The surface this nanobody covers is a largely helical patch on a calponin-homology (CH) domain-containing protein from Digenea, where hydrophobic side chains lie beside charged ones.

Target sequence: MAQFRAEKAGFARDAQRRMEGKFDSETAAKVLRWIRMLPRPSNLTGPCVDSVMKIPQDIQSVSSDAFADYLIDGLTLGYITVCLDPSRLHTLQQNTWRVSDKPVFETARQRERIGLFLDFLGAFGVRGTSQFQTDQLYEKTGVAQVVTSLCQLGLEAERKPGYRGPAKFWS

Starting nanobody: QVQLQESGGGLVQAGGSLRLSCAASGNTSDVYNVGWYRQAPGKEREFVAAIMHRNKILYADSVKGRFTISRDNAKNTVYLQMNSLKPEDTAVYYCASLVDDYWGQGTQVTVSS

Backbone model:
């Protein structure tokens, strides 16, 4: 596999300190709790739901490695997407969101799911400097930035009309 | 159904170059998620390079710096430019539609010493 060196984005003092690998296990657990609290579309079944249900409901702390492992297959990220924007539910029928029984193709699908989530972050209004890059999650080279991105997604979500997640959870 | 046609393989001396093409046809715009893999006799098929949406490009360590993957959306074609070829690059090269689990038929690359 090719070696990638992703440069840390941003030079604002606070953002730079977060990106310098200051992973916060309690904040990461708060992200996972937030994900579990998002209202599941009533008829949704399949791999995205299976993935999110692996997250313990009342997790209080999580290591960087374990946090990444909950998200690395990209399926929970698809769940977040459709919880926050139900108009995208039909996209989960595409092959990308089905688990391949061939590891070479499943690896590619996992990266694609993460990339599609990054597109969603931008469309949803998360600023580019708050986003993460695929290999920060997939190769675990910048998991603190993944946490930051999901916190910012939560803040942005609370500002949207029609948000059905926990009120004032992030703000 | 997507169809993938590889071309550009052949015999080349060590240190030489080849350009492989993977042309996609049928009901697809799936040049966004294409990988190159190779298989030498008696070995497992191994990853070489991929180009994915958002122009995410991946290379195996063994080819990084020597191979370049690119795409031409107007031609529905993904290319693998292979420079500084070594005898150990000898293999059948396959392109794949990564999301649809689809392999091309392969093209032989042979690098003589």
């Amino acid at each position: 596999m090719a070696q990638f060196r992703a440069e840390k984005a941003g030079f604002a003092r606070d953002a730079q300190r977060r990106m310098e690998g200051k992973f916060d296990s309690e904040t990461a657990a708060k992200v996972l709790r937030w994900i579990r609290m998002l209202p599941r579309p009533s008829n949704l079944t399949g791999p995205c739901v299976d993935s999110v249900m692996k997250i313990p409901q009342d997790i209080q702390s999580v290591s960087s490695d374990a946090f990444a492992d909950y998200l690395i297959d990209g399926l929970t990220l698809g769940y977040i997407t459709v919880c926050l924007d139900p108009s995208r539910l039909h996209t989960l029928q595409q092959n990308t969101w089905r688990v391949s029984d061939k590891p070479v193709f499943e690896t590619a699908r996992q990266r694609e799911r993460i990339g599609l989530f990054l597109d969603f972050l931008g469309a949803f209004g998360v600023r580019g400097t708050s986003q993460f890059q695929t290999d920060q999650l997939y190769e675990k080279t910048g998991v603190a930035q993944v946490v930051t991105s999901l916190c910012q997604l939560g803040l942005e979500a609370e500002r949207k009309p029609g948000y059905r997640g926990p009120a004032k959870f992030w703000s | 159904q997507v169809q993938l046609q590889e071309s550009g393989g052949g015999l080349v001396q060590a240190g030489g170059s080849l350009r492989l093409s993977c042309a996609a046809s049928g009901n697809t715009s799936d040049v966004y998620n294409v990988g190159w893999y190779r298989q030498a006799p008696g070995k497992e098929r191994e990853f070489v390079a991929a180009i994915m949406h958002r122009n995410k490009i991946l290379y195996a360590d063994s080819v990084k710096g020597r191979f370049t993957i690119s795409r031409d959306n107007a031609k529905n074609t993904v290319y693998l430019q292979m420079n500084s070829l070594k005898p150990e690059d000898t293999a059948v090269y396959y392109c794949a539609s990564l999301v649809d689990d689809y392999w091309g038929q392969g093209t032989q690359v042979t690098v003589s010493s």

Every structure and outcome here is a model's prediction, untested by experiment. Residues are numbered sequentially along each chain, not by an antibody scheme. Each round makes substitutions in the parent sequence, the best binder up to that point.

How does leucine 98 to glycine affect binding: is it increased, decreased or unchanged?

Prediction: Greatly decreased. In the binder's CDR3 loop, Leu98 rests against target Phe105 and Ala108. With glycine, no reliable complex forms, probably because that hydrophobic contact is gone.

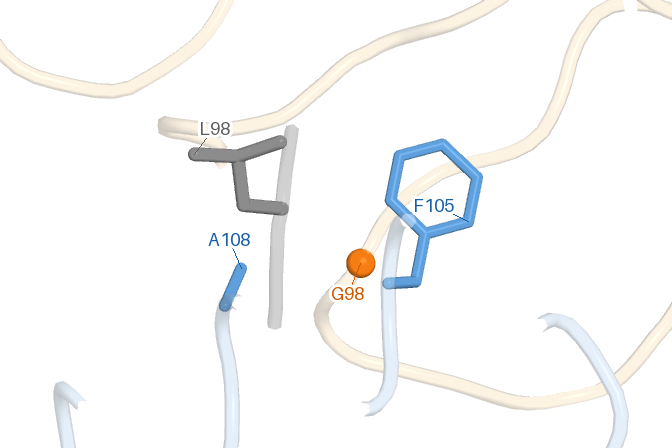
Leucine 98 to glycine beside Phe105 and Ala108, with the old side chain gray, the new one orange and target residues blue. Each close-up shows one of several predicted models, with close polar atoms joined by dashes; the discussion ignores those that don't recur across predictions.

Is alanine 96 to lysine an upgrade or a downgrade?

Prediction: A large downgrade. Binder Ala96 only grazes target Phe105. A long, charged lysine may be hard to accommodate here, and the model finds no convincing placement.

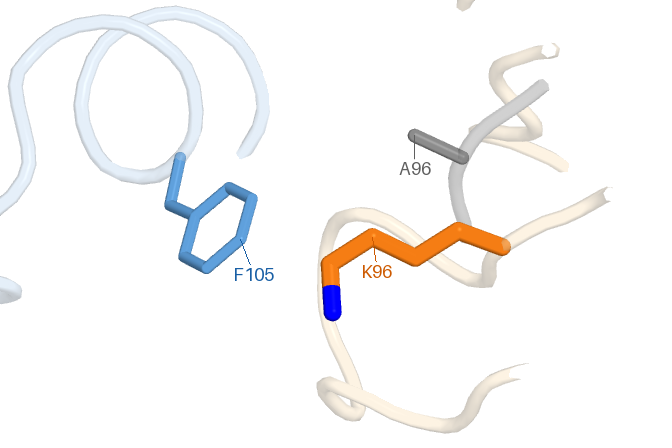
Alanine 96 to lysine, near target Phe105.

Compared with the parent sequence, does leucine 98 to isoleucine improve binding?

Prediction: No, binding declines. Isoleucine still meets target Phe105 and Ala108, so the loss may come from shape, since it branches closer to the backbone.

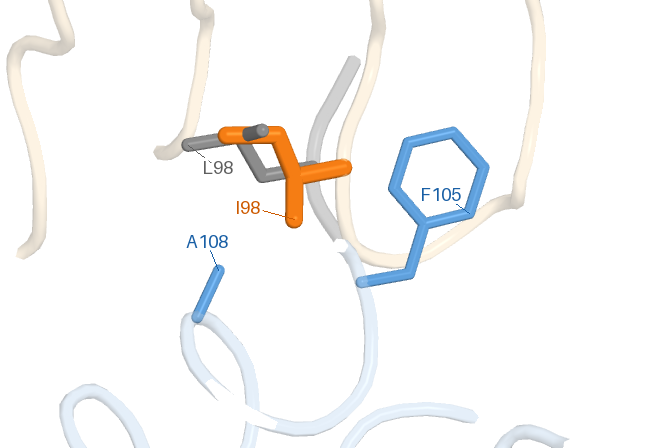
Leucine 98 to isoleucine, with target Phe105 and Ala108.

Does asparagine 33 to aspartate help or harm binding?

Prediction: It harms it badly. Asn33, in CDR1, hydrogen-bonds to target Glu112. Aspartate would set one negative charge against another, which may be why the binder no longer docks reliably.

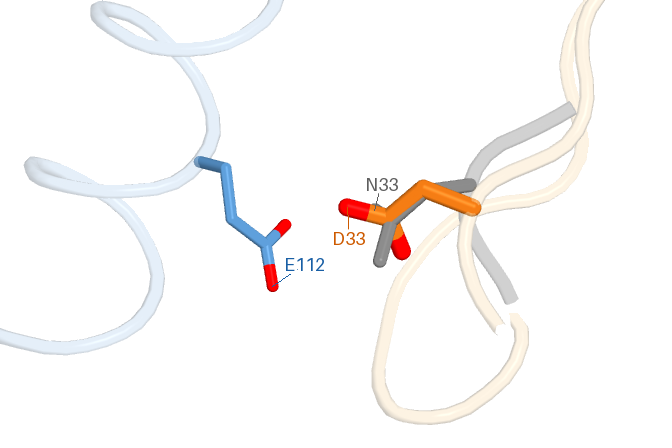
Asparagine 33 to aspartate, with target Glu112.

With isoleucine 57 to threonine, is binding increased, decreased or unchanged?

Prediction: Increased. Neither side chain at this CDR2 position keeps steady contact with the target, and binder Lys56 loses its salt bridge to target Asp135, so the contacts do not explain the gain. Thr57 joins the parent sequence.

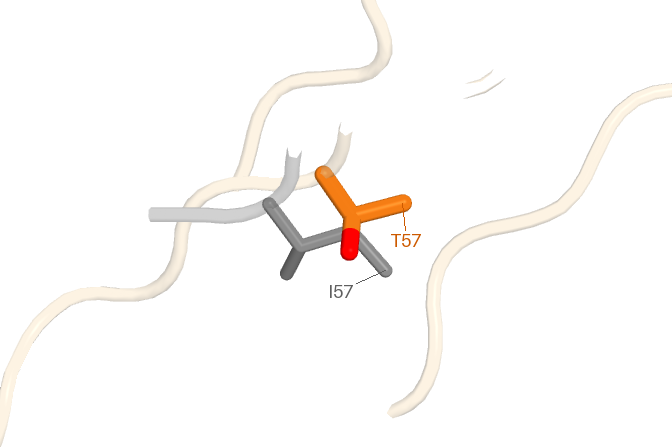
Isoleucine 57 to threonine, with no target residue close enough to draw.

Are leucine 58 to tyrosine, leucine 98 to glutamine and aspartate 101 to phenylalanine together an upgrade or a downgrade?

Prediction: A steep downgrade. In the parent sequence, Leu58 lies against target Arg111 and Leu98 against Phe105 and Ala108. Binder Asp101 touches target Phe105, hydrogen-bonds to Ser100 and pairs with Arg109. The variant has no dependable binding arrangement, and no single substitution can be blamed.

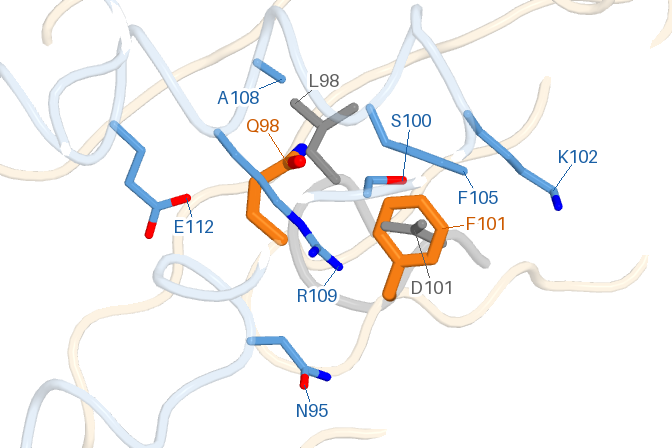
Leucine 98 to glutamine and aspartate 101 to phenylalanine, with target residues including Phe105, Ala108 and Arg109.

Does combining serine 97 to threonine, valine 99 to alanine and tyrosine 102 to arginine improve binding?

Prediction: No, it falls sharply. Binder Ser97 and Tyr102 skim target Phe105, while the backbone of Val99 hydrogen-bonds to target Arg109. After these three CDR3 changes the model cannot place the binder with confidence, and their effects cannot be separated.

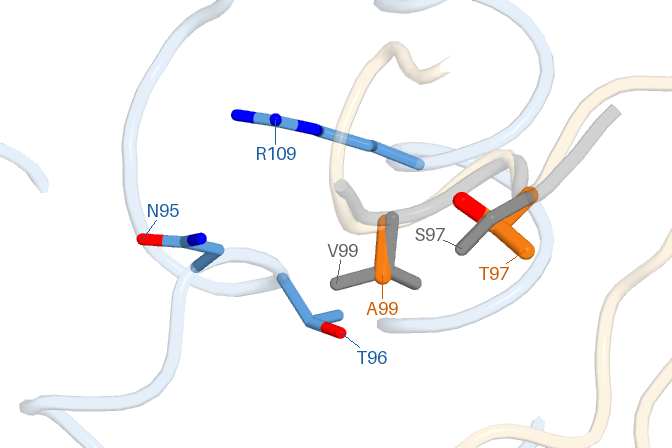
Valine 99 to alanine and serine 97 to threonine, with target Asn95, Thr96 and Arg109.

Does tyrosine 32 to arginine help or harm?

Prediction: It helps. Tyr32, in CDR1, has no lasting target contact, whereas arginine forms a salt bridge with target Glu112, a likely source of the gain. Binder Tyr37 also moves from target Val104 to Phe105, binder Phe47 takes up Val104, and Asn33 reaches target Ala108, although Asp100 loses its hydrogen bond to target Asn95. Arg32 is carried forward.

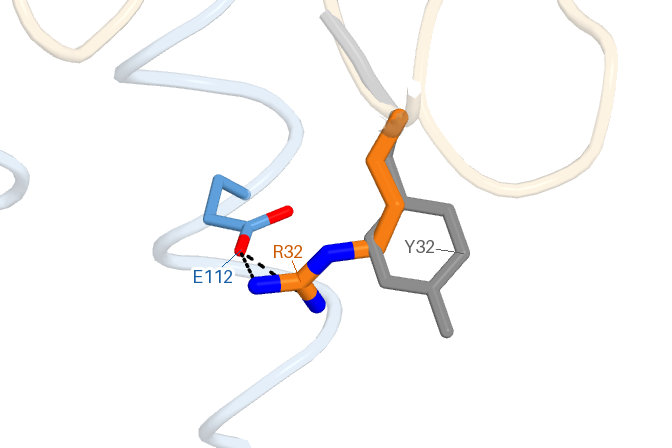
Tyrosine 32 to arginine beside target Glu112, with the old binder laid onto the new pose.

Do leucine 58 to phenylalanine, alanine 96 to arginine and aspartate 101 to threonine leave binding increased, decreased or unchanged?

Prediction: Much decreased. Binder Arg96 leans on target Phe105, and position 58 trades a faint contact with target Thr107 for one with Arg111. Binder Thr101 loses aspartate's contact with Phe105 and its salt bridge, by now to target Lys102. The framework contacts of Tyr37 and Phe47 also go. These losses may outweigh the new contacts, but the cause is not isolated.

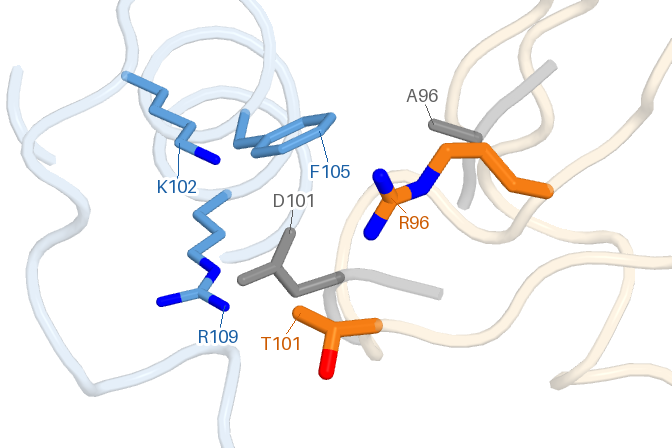
Aspartate 101 to threonine and alanine 96 to arginine, with target Lys102, Phe105 and Arg109.

Is valine 99 to asparagine an upgrade or a downgrade?

Prediction: A major downgrade. Asparagine keeps the backbone hydrogen bond to target Arg109 and adds a bond to Glu112, but gives up valine's packing against target Asn95 and Thr96, and the binder shifts. The extra polar contact apparently cannot replace that fit.

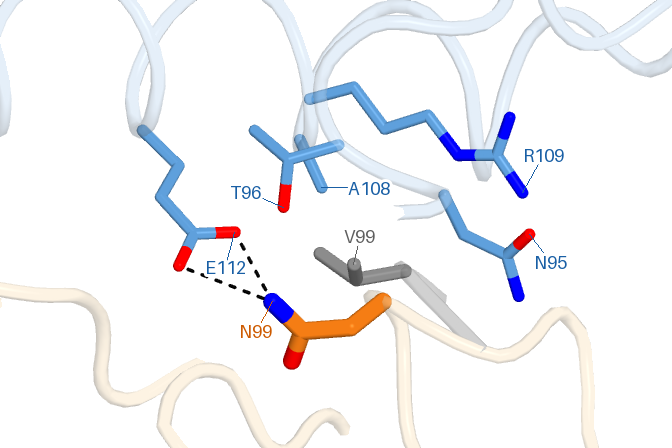
Valine 99 to asparagine, with target Asn95, Thr96, Ala108, Arg109 and Glu112.

Does valine 99 to proline improve on the parent sequence?

Prediction: No, binding drops steeply. No credible complex emerges. Proline constrains the backbone, and may distort the stretch that meets target Asn95, Thr96 and Arg109.

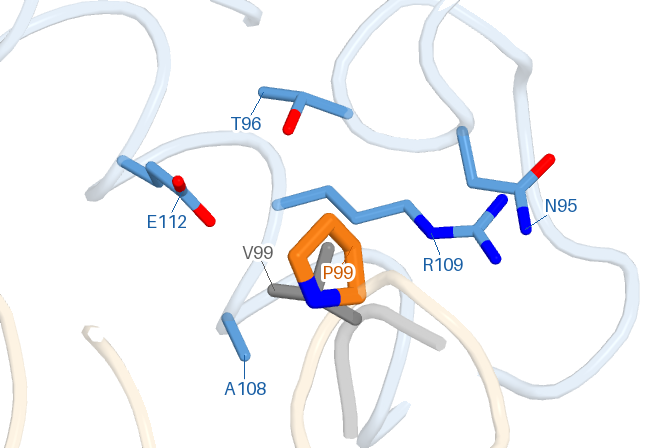
Valine 99 to proline, with target Asn95, Thr96, Ala108, Arg109 and Glu112.

Does arginine 54 to methionine help or harm?

Prediction: It harms. Arg54, in CDR2, hydrogen-bonds to target Thr134, while methionine merely brushes target Asp119. The binder shifts and Arg32 loses its salt bridge to target Glu112, suggesting that a polar side chain at 54 helps hold the orientation.

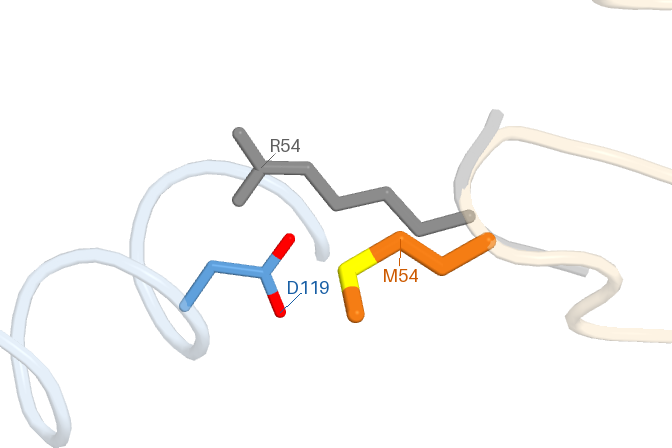
Arginine 54 to methionine near target Asp119, with the old binder laid onto the new pose.

After histidine 53 to isoleucine, is binding increased, decreased or unchanged?

Prediction: Increased. This CDR2 position exchanges a hydrogen bond to target Glu112 for packing against Arg111 and Glu112. Charged side chains have nonpolar stems, which isoleucine plausibly covers well. Ile53 enters the parent sequence.

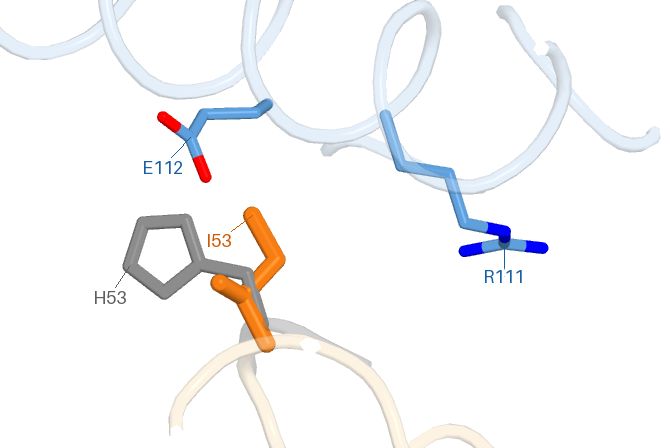
Histidine 53 to isoleucine, with target Arg111 and Glu112.

Is leucine 98 to phenylalanine an upgrade or a downgrade?

Prediction: A downgrade. Phenylalanine keeps target Phe105 and Ala108 and reaches Arg109 and Glu112, but lets go of Val104, which leucine now touches. The binder shifts, and its Phe47 also loses Val104. The ring seems too bulky for the existing fit.

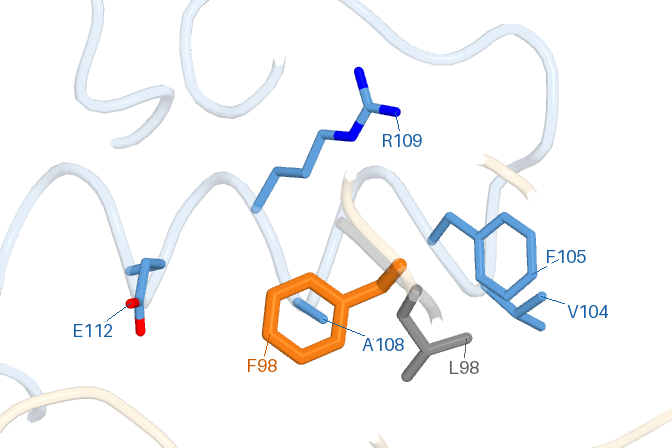
Leucine 98 to phenylalanine, with target Val104, Phe105, Ala108, Arg109 and Glu112.

Does methionine 52 to leucine improve binding?

Prediction: No, it is on a par. In CDR2, leucine retains methionine's contact with target Ala108 but not with Thr107, which appears dispensable. The parent sequence keeps methionine.

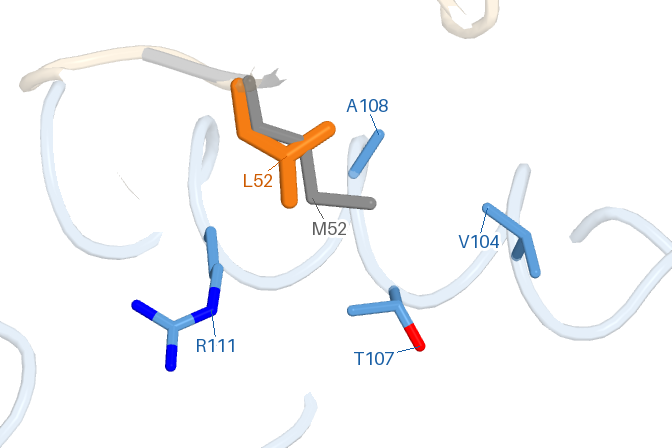
Methionine 52 to leucine, with target Val104, Thr107, Ala108 and Arg111.

Does leucine 98 to valine help or harm?

Prediction: It harms considerably. Of target Val104, Phe105 and Ala108, valine reaches only Phe105, and neighboring binder Val99 loses target Asn95 and Thr96. The shorter side chain probably leaves the loop poorly seated.

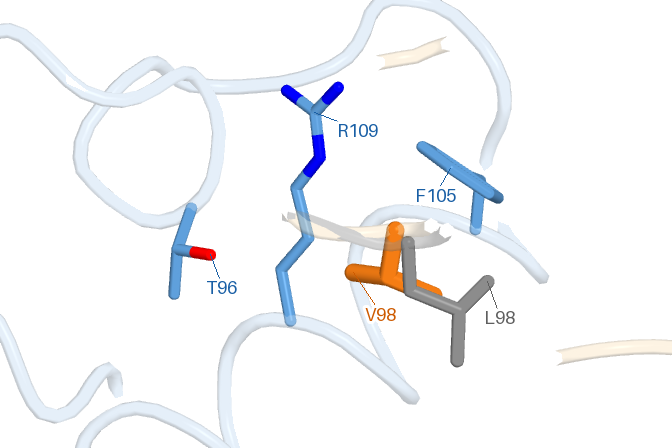
Leucine 98 to valine near target Thr96, Phe105 and Arg109, with the old binder laid onto the new pose.

With methionine 52 to leucine, arginine 54 to glutamate and aspartate 101 to glutamate, is binding increased, decreased or unchanged?

Prediction: Increased. Binder Leu52 sits against target Ala108. Glu54 hydrogen-bonds to target Thr134, which arginine only grazes in this parent sequence. Glu101 preserves the Phe105 contact and the salt bridge to target Lys102, and also lies along that lysine. Binder Val99 gains target Ala108. Leu52 alone makes little difference, which points toward the glutamates without singling out either. All three are kept.

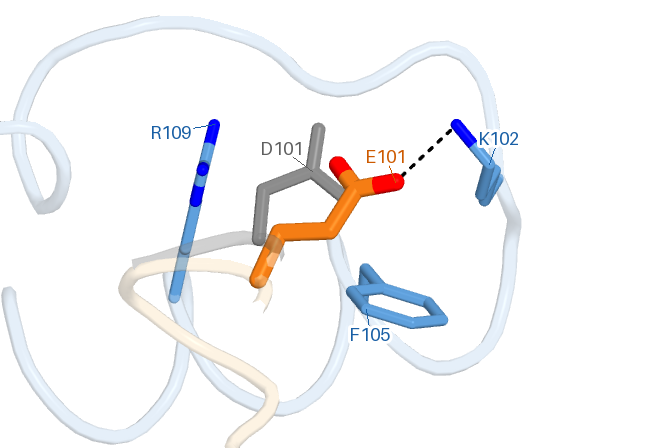
Aspartate 101 to glutamate, with target Lys102, Phe105 and Arg109.

Is leucine 58 to isoleucine an upgrade or a downgrade?

Prediction: Neither; a sideways move. Leucine lightly touches target Val104 and Thr107, and isoleucine just Thr107, so little seems to be at stake. Leu58 stays.

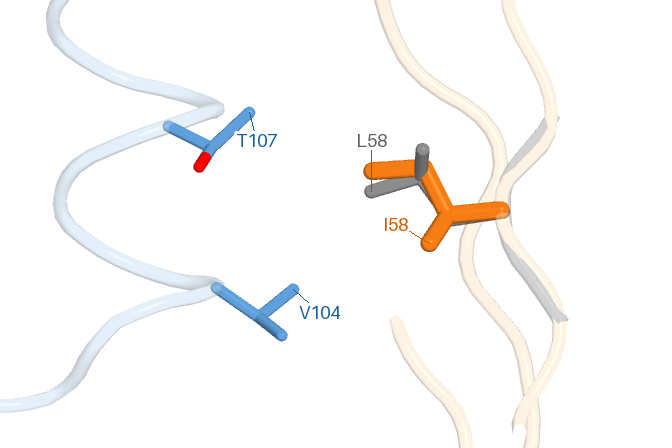
Leucine 58 to isoleucine, with target Val104 and Thr107.

The best design overall carries Arg32, Leu52, Ile53, Glu54, Thr57 and Glu101. It is predicted to bind far better than the starting nanobody, with a confidently modelled interface.

Final sequence: QVQLQESGGGLVQAGGSLRLSCAASGNTSDVRNVGWYRQAPGKEREFVAAILIENKTLYADSVKGRFTISRDNAKNTVYLQMNSLKPEDTAVYYCASLVDEYWGQGTQVTVSS

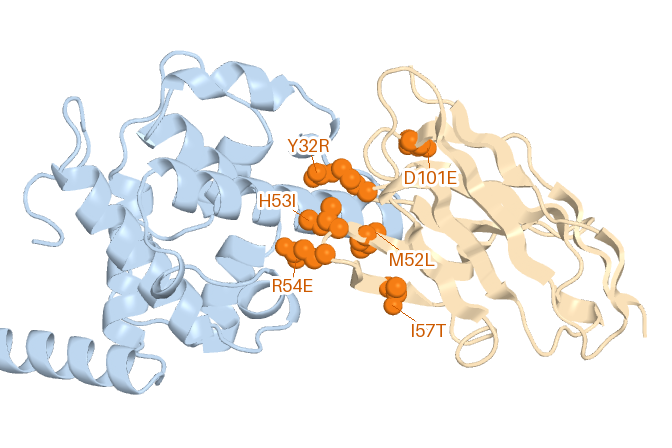
The final complex, with the target pale blue, the binder pale orange and side chains that differ from the start as orange spheres.

The predictions favor a binder that covers target Val104, Phe105 and Ala108 with closely fitted hydrophobic side chains. Leucine at binder position 98 spans all three and outperforms every replacement tried, supported by framework Tyr37, Phe47 and Trp103 and by methionine or leucine at 52. Valine is preferred at 99, where it fits against target Thr96, Ala108 and Arg109 and bonds to Arg109 through its backbone.

Around that core, the model favors arginine at binder position 32 and neutral asparagine at 33 facing target Glu112, isoleucine at 53 against Arg111, a hydrogen-bonding side chain at 54 for Thr134, and an acid at 101 for Lys102. Threonine at 57 is favored for reasons the contacts do not reveal. The changes predicted to be worth avoiding are a negative charge at 33, a long basic side chain at 96, a different size or branching at 98, and asparagine or proline at 99, even when the replacement offers new contacts.